# Reading a minibinder interface, one trial at a time

A phenylalanine, its ring offered from the side of a helix, lay at the heart of the site studied here. Around it, mostly helical surface formed a hydrophobic patch with charged residues at its edges. The target was an HD-GYP domain-containing protein from Anaerosporomusa subterranea, possibly just one domain of it, and the binder was a 63-residue minibinder.

Target sequence: MGGLTNELTSFIKFAKAIDARNSCNGKHSERVAKLMVDFAEHLAFSREEINLAYLSGVMHDIGKIGVPEIILNKPARLTKREFAIVKRHPGVGAEMLSGISGFEKIAEAVRYHHERVDGKGYPYGLQGQRIPFLSRMLALCDAYDAMTTIRCYRKPFTSDRALGEIAQLSGTQFDPEISREFTSIVVDSQGV

Starting binder: EIFDEDDLIILLLKMFKVFLKIYKKDGYDPKEYREWFIKVIKEFFEEYGNEEMFEKFMEKLDK

In silico complex, binder last:
Amino acid sequence: MGGLTNELTSFIKFAKAIDARNSCNGKHSERVAKLMVDFAEHLAFSREEINLAYLSGVMHDIGKIGVPEIILNKPARLTKREFAIVKRHPGVGAEMLSGISGFEKIAEAVRYHHERVDGKGYPYGLQGQRIPFLSRMLALCDAYDAMTTIRCYRKPFTSDRALGEIAQLSGTQFDPEISREFTSIVVDSQGV
Amino acid sequence: EIFDEDDLIILLLKMFKVFLKIYKKDGYDPKEYREWFIKVIKEFFEEYGNEEMFEKFMEKLDK
């Protein structure tokens, strides 16, 4: 992480404050950022690339400031209209970040982190490798955290169950190569 | 070098403009979403411990 200014640290705290509005999942972005760093280290990224992975994880849900708390914390499945509001957060987050010099790659990663490799994601329906690499990593780390932590409307999966779901969605929701590498990281962290 | 205090406030004002566009386009109550955004910013600056920055944000927001 090192080398952050006080102002950048303040902005990171702001992103964490947006995340904390989710009463059922208030440290989600911090856990995703840690997963992104662990993943980037596994892939032997440079220090600069690891910093981008960290910031992308911390910032990925900053656009949820545009989601009312009643929708964000709803203890049931969202209606189509409510989900349409939530689906704006990648674009909103990317637009917020695009005004910051040096954040262009982070904004890109955030904009596409809900794209699916099969082209059925949002906001643009990008397919395969047209989705930025950091976005494909984010999609997996985000989904893994969502499956393995407490949510308002379901209990968390075990790590093994979450990996099973990822394997089933490899090639549709998730990039197959990234899924394989992520599974390796999680298995290694379990001490096996 | 990436930010100073004014740059953070300018960024937050840009975020507010994006927020307004979304809520206006979708027909939500303008007073409700303005109050919501201000509440989030106030809570952020309270955690950060910088009342002066919140006051600066509010001054620029009202212009």

All structures and outcomes here were predicted by modelling and, however plausible, have not been checked by experiment.

The starting binder presented two helices. On the first, L8, L11, L12 and M15 covered a patch formed by target F11, F14, I62, M96 and I100, while D26 made a salt bridge with target R88. On the second, F37, V40, I41 and F44 lay across the region of target I65 and F14.

Each trial made one or two replacements in the binder and was compared with the baseline, the best design up to that point.

## Trial 1: F37Y

F37Y came out behind in the prediction. Binder F37, on the second helix, had rested against target I65, and with tyrosine there the complex could not be modelled with confidence. Tyrosine adds only a hydroxyl, but that group needs water or a hydrogen-bond partner, and an isoleucine side chain offers neither. This may explain the loss. The baseline kept F37.

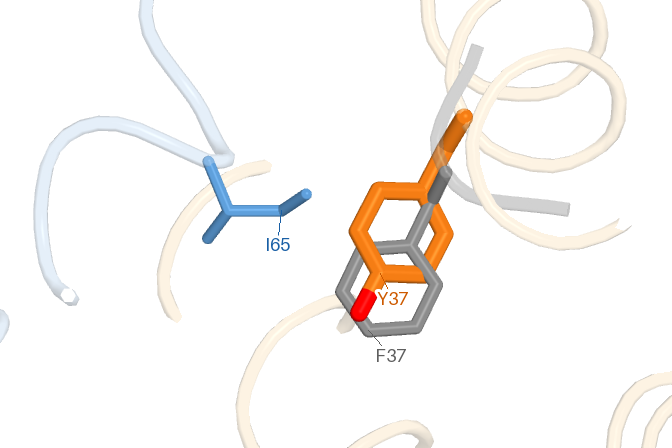
F37Y beside target I65, with the old side chain in gray, the new one in orange and target residues in blue. Only one of the repeated predictions is pictured each time, with dashes for its possible hydrogen bonds; the description keeps to bonds found in a majority of the models.

## Trial 2: D4T + V40F

D4T + V40F left predicted affinity about level. Binder D4, in the opening loop, had only grazed target E7, whereas V40 on the second helix had touched target F14, R21 and I65. The pair removed a negative charge and added a bulky ring, but the resulting pose was too uncertain to show what either did. Neither replacement was kept.

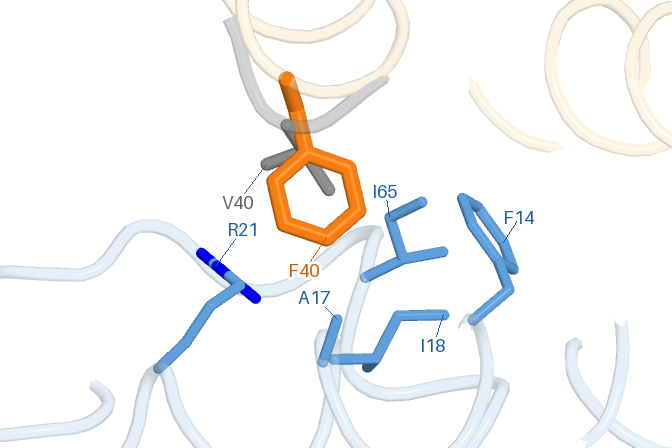
V40F with target F14, A17, I18, R21 and I65.

## Trial 3: E1D + L12Q

With E1D + L12Q, predicted affinity fell. Binder E1, at the tip of the chain, had scarcely reached target T5, while L12 on the first helix had lain against target F14. No reliable pose emerged. Putting a polar amide against an aromatic ring seems a likelier cause than shortening a terminal acid, although the two were not separated. The baseline stood.

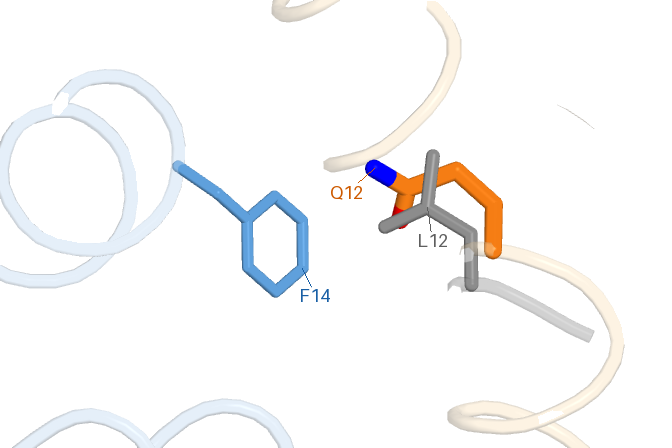
L12Q next to target F14.

## Trial 4: L11Y

L11Y was predicted to be harmless, though no improvement. Binder L11, on the first helix, had touched target F11 and I100, and the tyrosine held on to F11 alone. Elsewhere, binder Y23 reached target R88, and binder F44 and Y48 reached target A17. These gains may have balanced the lost contact. Leucine stayed.

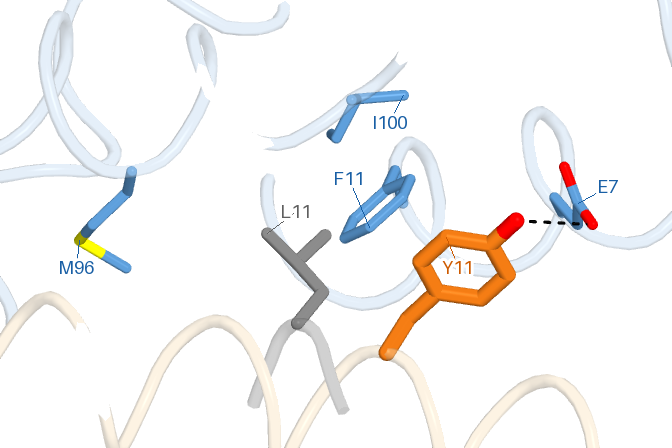
L11Y among target E7, F11, M96 and I100.

## Trial 5: F44T

Predicted affinity hardly moved with F44T. Binder F44, on the second helix, had spread over target S10, K13 and F14, so a small polar threonine might have been expected to cost something. The old contacts do not explain the result, and the new pose was too doubtful to interpret. F44 was retained.

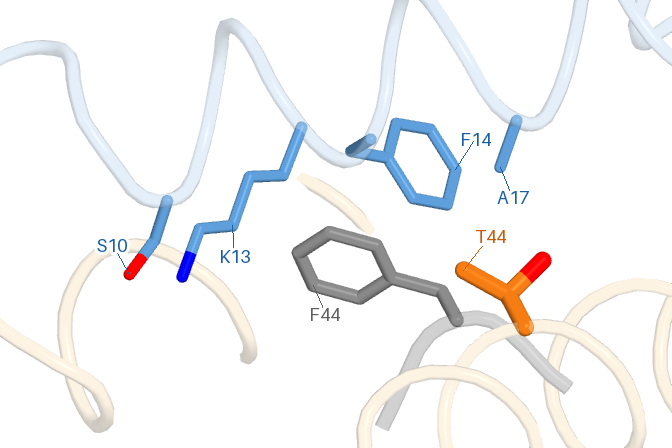
F44T with target S10, K13, F14 and A17.

## Trial 6: Y23Q + Y33Q

Y23Q + Y33Q came out ahead in the prediction. Binder Y23, late in the first helix, had leaned on target G66 and hydrogen-bonded to its backbone. Q23 instead formed a hydrogen bond with target R88, whose guanidinium group is a good donor for an amide oxygen. Position 33, on the second helix, had no lasting target contact before or after.

The new bond is a plausible source of the gain, but an indirect effect of Y33Q cannot be excluded. Both replacements entered the baseline.

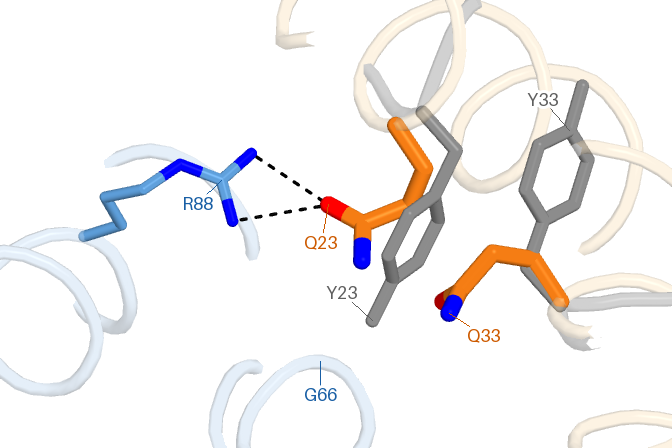
Y23Q + Y33Q with target G66 and R88, the old binder superimposed on the new pose.

## Trial 7: F3Y

F3Y made little difference to predicted affinity. In this baseline, binder F3 in the opening loop touched target L8, I100 and F103, whereas the tyrosine lay against target N6. Trading hydrophobic neighbours for a polar one with so little effect suggests that this loop had no strongly preferred position. The replacement was not carried forward.

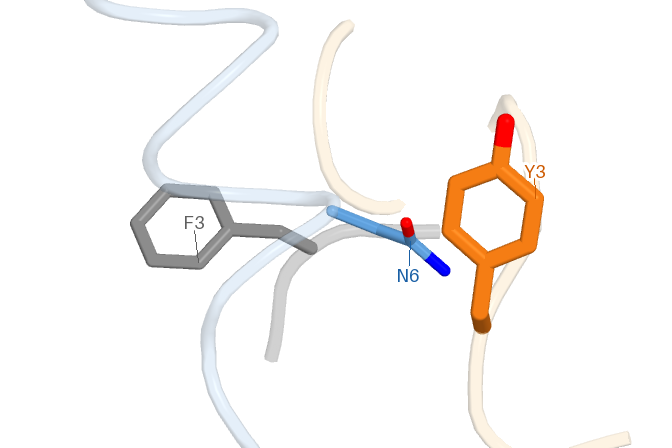
F3Y near target N6, with the old binder overlaid on the new pose.

## Trial 8: L8F + D26F

Predicted affinity rose with L8F + D26F. Binder L8, early in the first helix, had touched only target F11, but the larger phenylalanine reached target S10, F11 and F14, plausibly covering the aromatic patch more fully. At the other end of that helix, F26 gave up the aspartate's salt bridge with target R88 while still lying against it, as a flat ring can against arginine. Binder Y28 also gained a hydrogen bond to R88.

Either replacement, or both, could have supplied the benefit, and the pair joined the baseline.

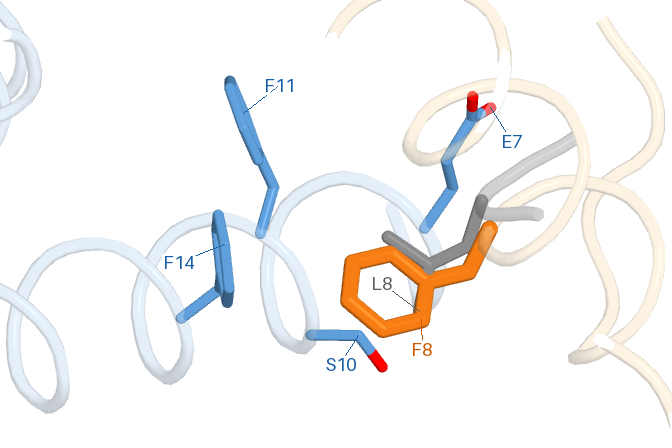
L8F with target E7, S10, F11 and F14.

## Trial 9: K14A + V40F

K14A + V40F came out far behind in the prediction. Binder K14, on the first helix, had no persistent target contact, and V40 now touched only target I65. The variant gave no trustworthy pose. The larger ring might have crowded the interface, or losing the lysine's charge might have mattered indirectly, but the contacts do not settle the question. Both replacements were dropped.

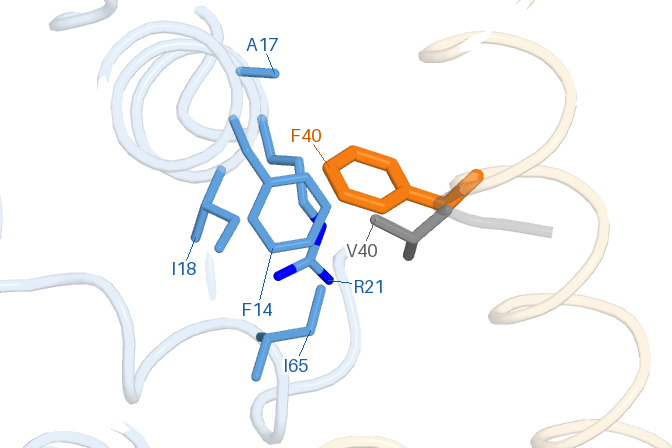
V40F shown against target F14, A17, I18, R21 and I65.

## Trial 10: E1R

E1R was predicted to be essentially neutral. The binder's terminal glutamate had no stable contact with the target, and the arginine merely brushed target N6. A charge reversal at a chain end probably matters little when neither side chain finds a firm partner. The baseline was unchanged.

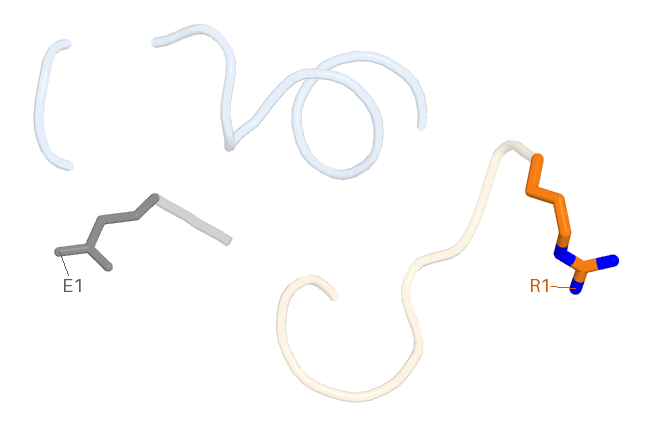
E1R with the old binder laid over the new pose and no target residue near enough to be drawn.

## Trial 11: F3Y + F26K

For F3Y + F26K, predicted affinity fell steeply. Binder F3 had by now settled against target N6, and F26 against target R88. The variant's placement was uncertain. Because F3Y alone had been harmless on an earlier baseline, suspicion falls on the lysine, which would remove the ring and bring a positive charge toward R88. That remains an inference, since F26K was not tried alone. Neither was kept.

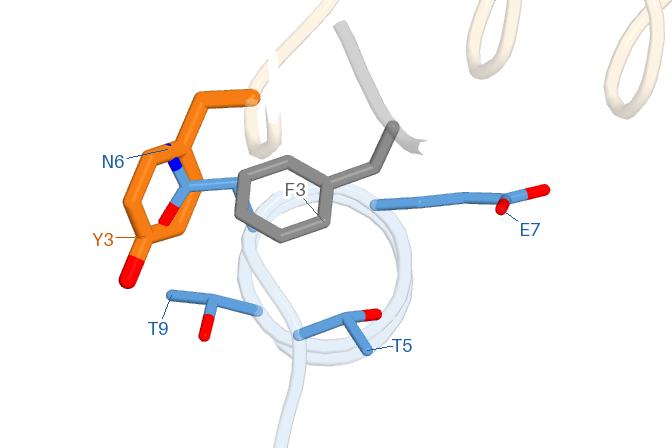
F3Y with target T5, N6, E7 and T9, the variant superimposed on the earlier design's pose.

## Trial 12: Y28E

Y28E was predicted to be helpful. Binder Y28, in the loop between the helices, had made a hydrogen bond to target R88, and glutamate turned this into a salt bridge. Binder F19 also gained contact with target M96. As the only replacement, Y28E earned the credit, probably because a carboxylate complements arginine better than a neutral hydroxyl does. E28 became part of the baseline.

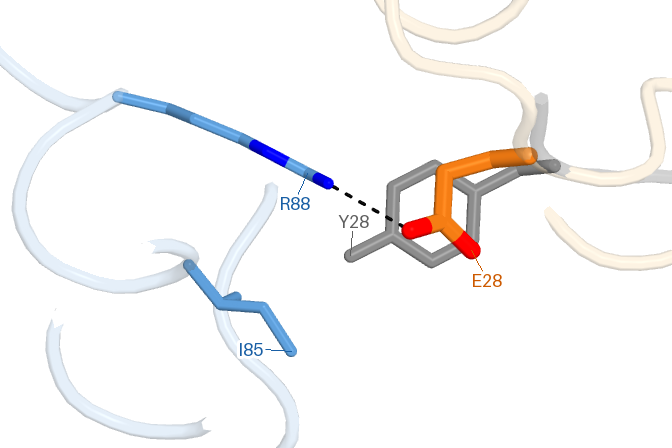
Y28E beside target I85 and R88.

## Trial 13: L12V + V40F

L12V + V40F came out roughly even in the prediction. Shortening binder L12 to valine ended its steady contact with target F14. Meanwhile F40 extended beyond the valine's partner, target I65, to reach target F14, A17, I18 and R21. A gain on one helix may have offset a loss on the other, or both effects may have been small. The baseline kept L12 and V40.

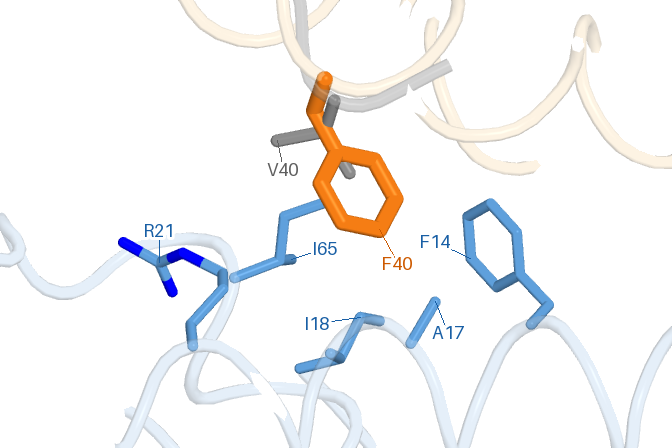
V40F amid target F14, A17, I18, R21 and I65.

## Trial 14: F8S

F8S was predicted to be harmful. Binder F8 had covered target S10, F11 and F14, while serine made just a hydrogen bond to S10. That bond apparently could not repay the loss of packing against the aromatic rings. The result supported a large hydrophobic residue here, though it did not show how much of the gain in trial 8 came from L8F. F8 remained.

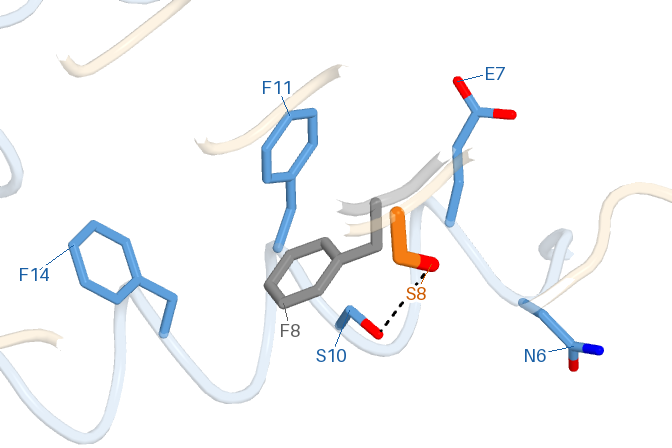
F8S with target N6, E7, S10, F11 and F14.

## Trial 15: E1R + V18E

E1R + V18E raised predicted affinity. Binder position 1 had no consistent target contact in either form. V18, in the middle of the first helix, had touched target E95 and M96; the glutamate kept only E95, placing two negative charges close together. Along the same helix, however, binder K14 gained contact with target G99, M15 with target I100 and I22 with target G91.

The contacts at position 18 do not explain the improvement, but better seating of the helix might. The earlier neutral result for E1R points toward V18E without proving it, as the baseline had since changed. Both were carried forward.

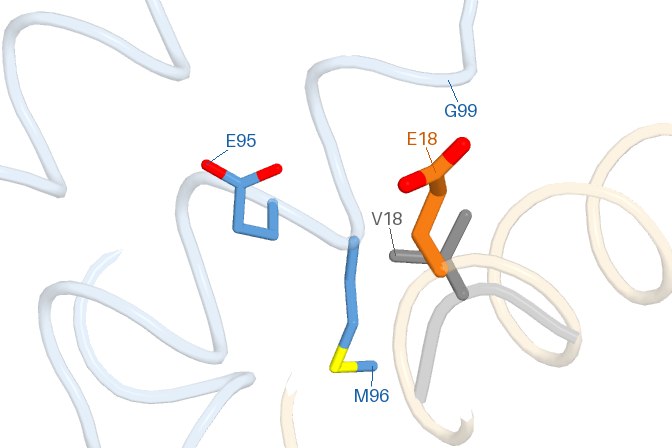
V18E near target E95, M96 and G99.

## Trial 16: K25E + V40F

K25E + V40F brought a large fall in predicted affinity. Binder K25, near the end of the first helix, had made no steady target contact, and E25 formed a salt bridge with target R88. F40 exchanged the valine's contact with target I65 for target F14 and A17.

The whole binder also shifted. Its first residues gained contacts with target T5 and S101, while binder D7, K14 and M15 lost theirs with target E7, G99 and I100, respectively. The displacement may have cost more than the salt bridge returned, though either replacement could have caused it. The baseline stayed as it was.

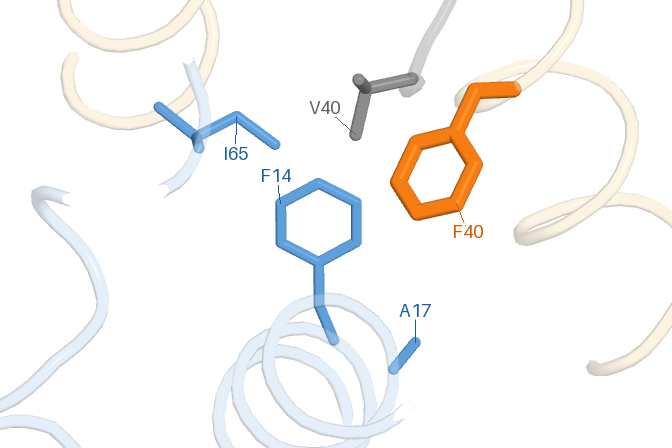
V40F alongside target F14, A17 and I65.

## The final design

The best design was the one from trial 15, carrying E1R + L8F + V18E + Y23Q + D26F + Y28E + Y33Q. It came out far ahead of the starting binder in the prediction, and its interface was modelled with confidence.

Final binder: RIFDEDDFIILLLKMFKEFLKIQKKFGEDPKEQREWFIKVIKEFFEEYGNEEMFEKFMEKLDK

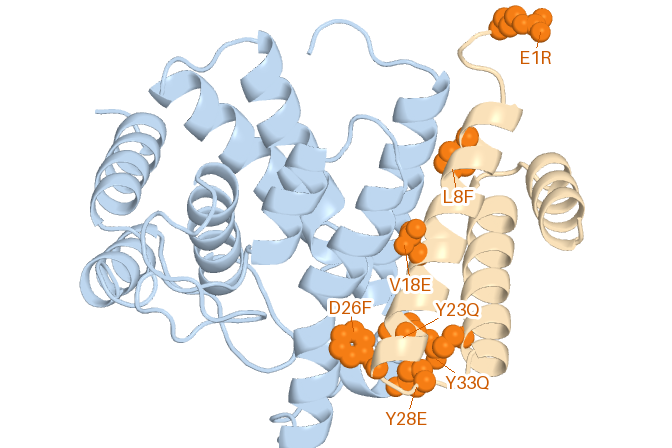
The whole final complex, with the target in pale blue, the binder in pale orange and side chains that differ from the start as orange spheres.

## What this target wants from a binder

The predictions favored broad hydrophobic cover of target F11, F14, I65, M96 and I100. Binder F8, L11, L12, M15 and F19 supplied it from the first helix, and F37, V40, I41 and F44 from the second, with W36 hydrogen-bonding to the backbone of target I65. Serine at position 8 and tyrosine at 37 were disfavored, as, less certainly, was glutamine at 12. Positions 11 and 44 appeared more tolerant.

Around target R88, the predictions favored a glutamate at binder position 28. The best design also had an aromatic ring at 26, where a positive charge looked risky. Glutamine at 23 and glutamate at 18 arrived in helpful pairs, so their individual value remained uncertain, and the opening loop offered no clear gain.

The predictions gave no reason to enlarge binder V40: phenylalanine there, always tried with another replacement, left the design level or far behind. Nor did they reward every new hydrogen bond or salt bridge. They favored polar partners at the edge of the site when the hydrophobic packing stayed in place.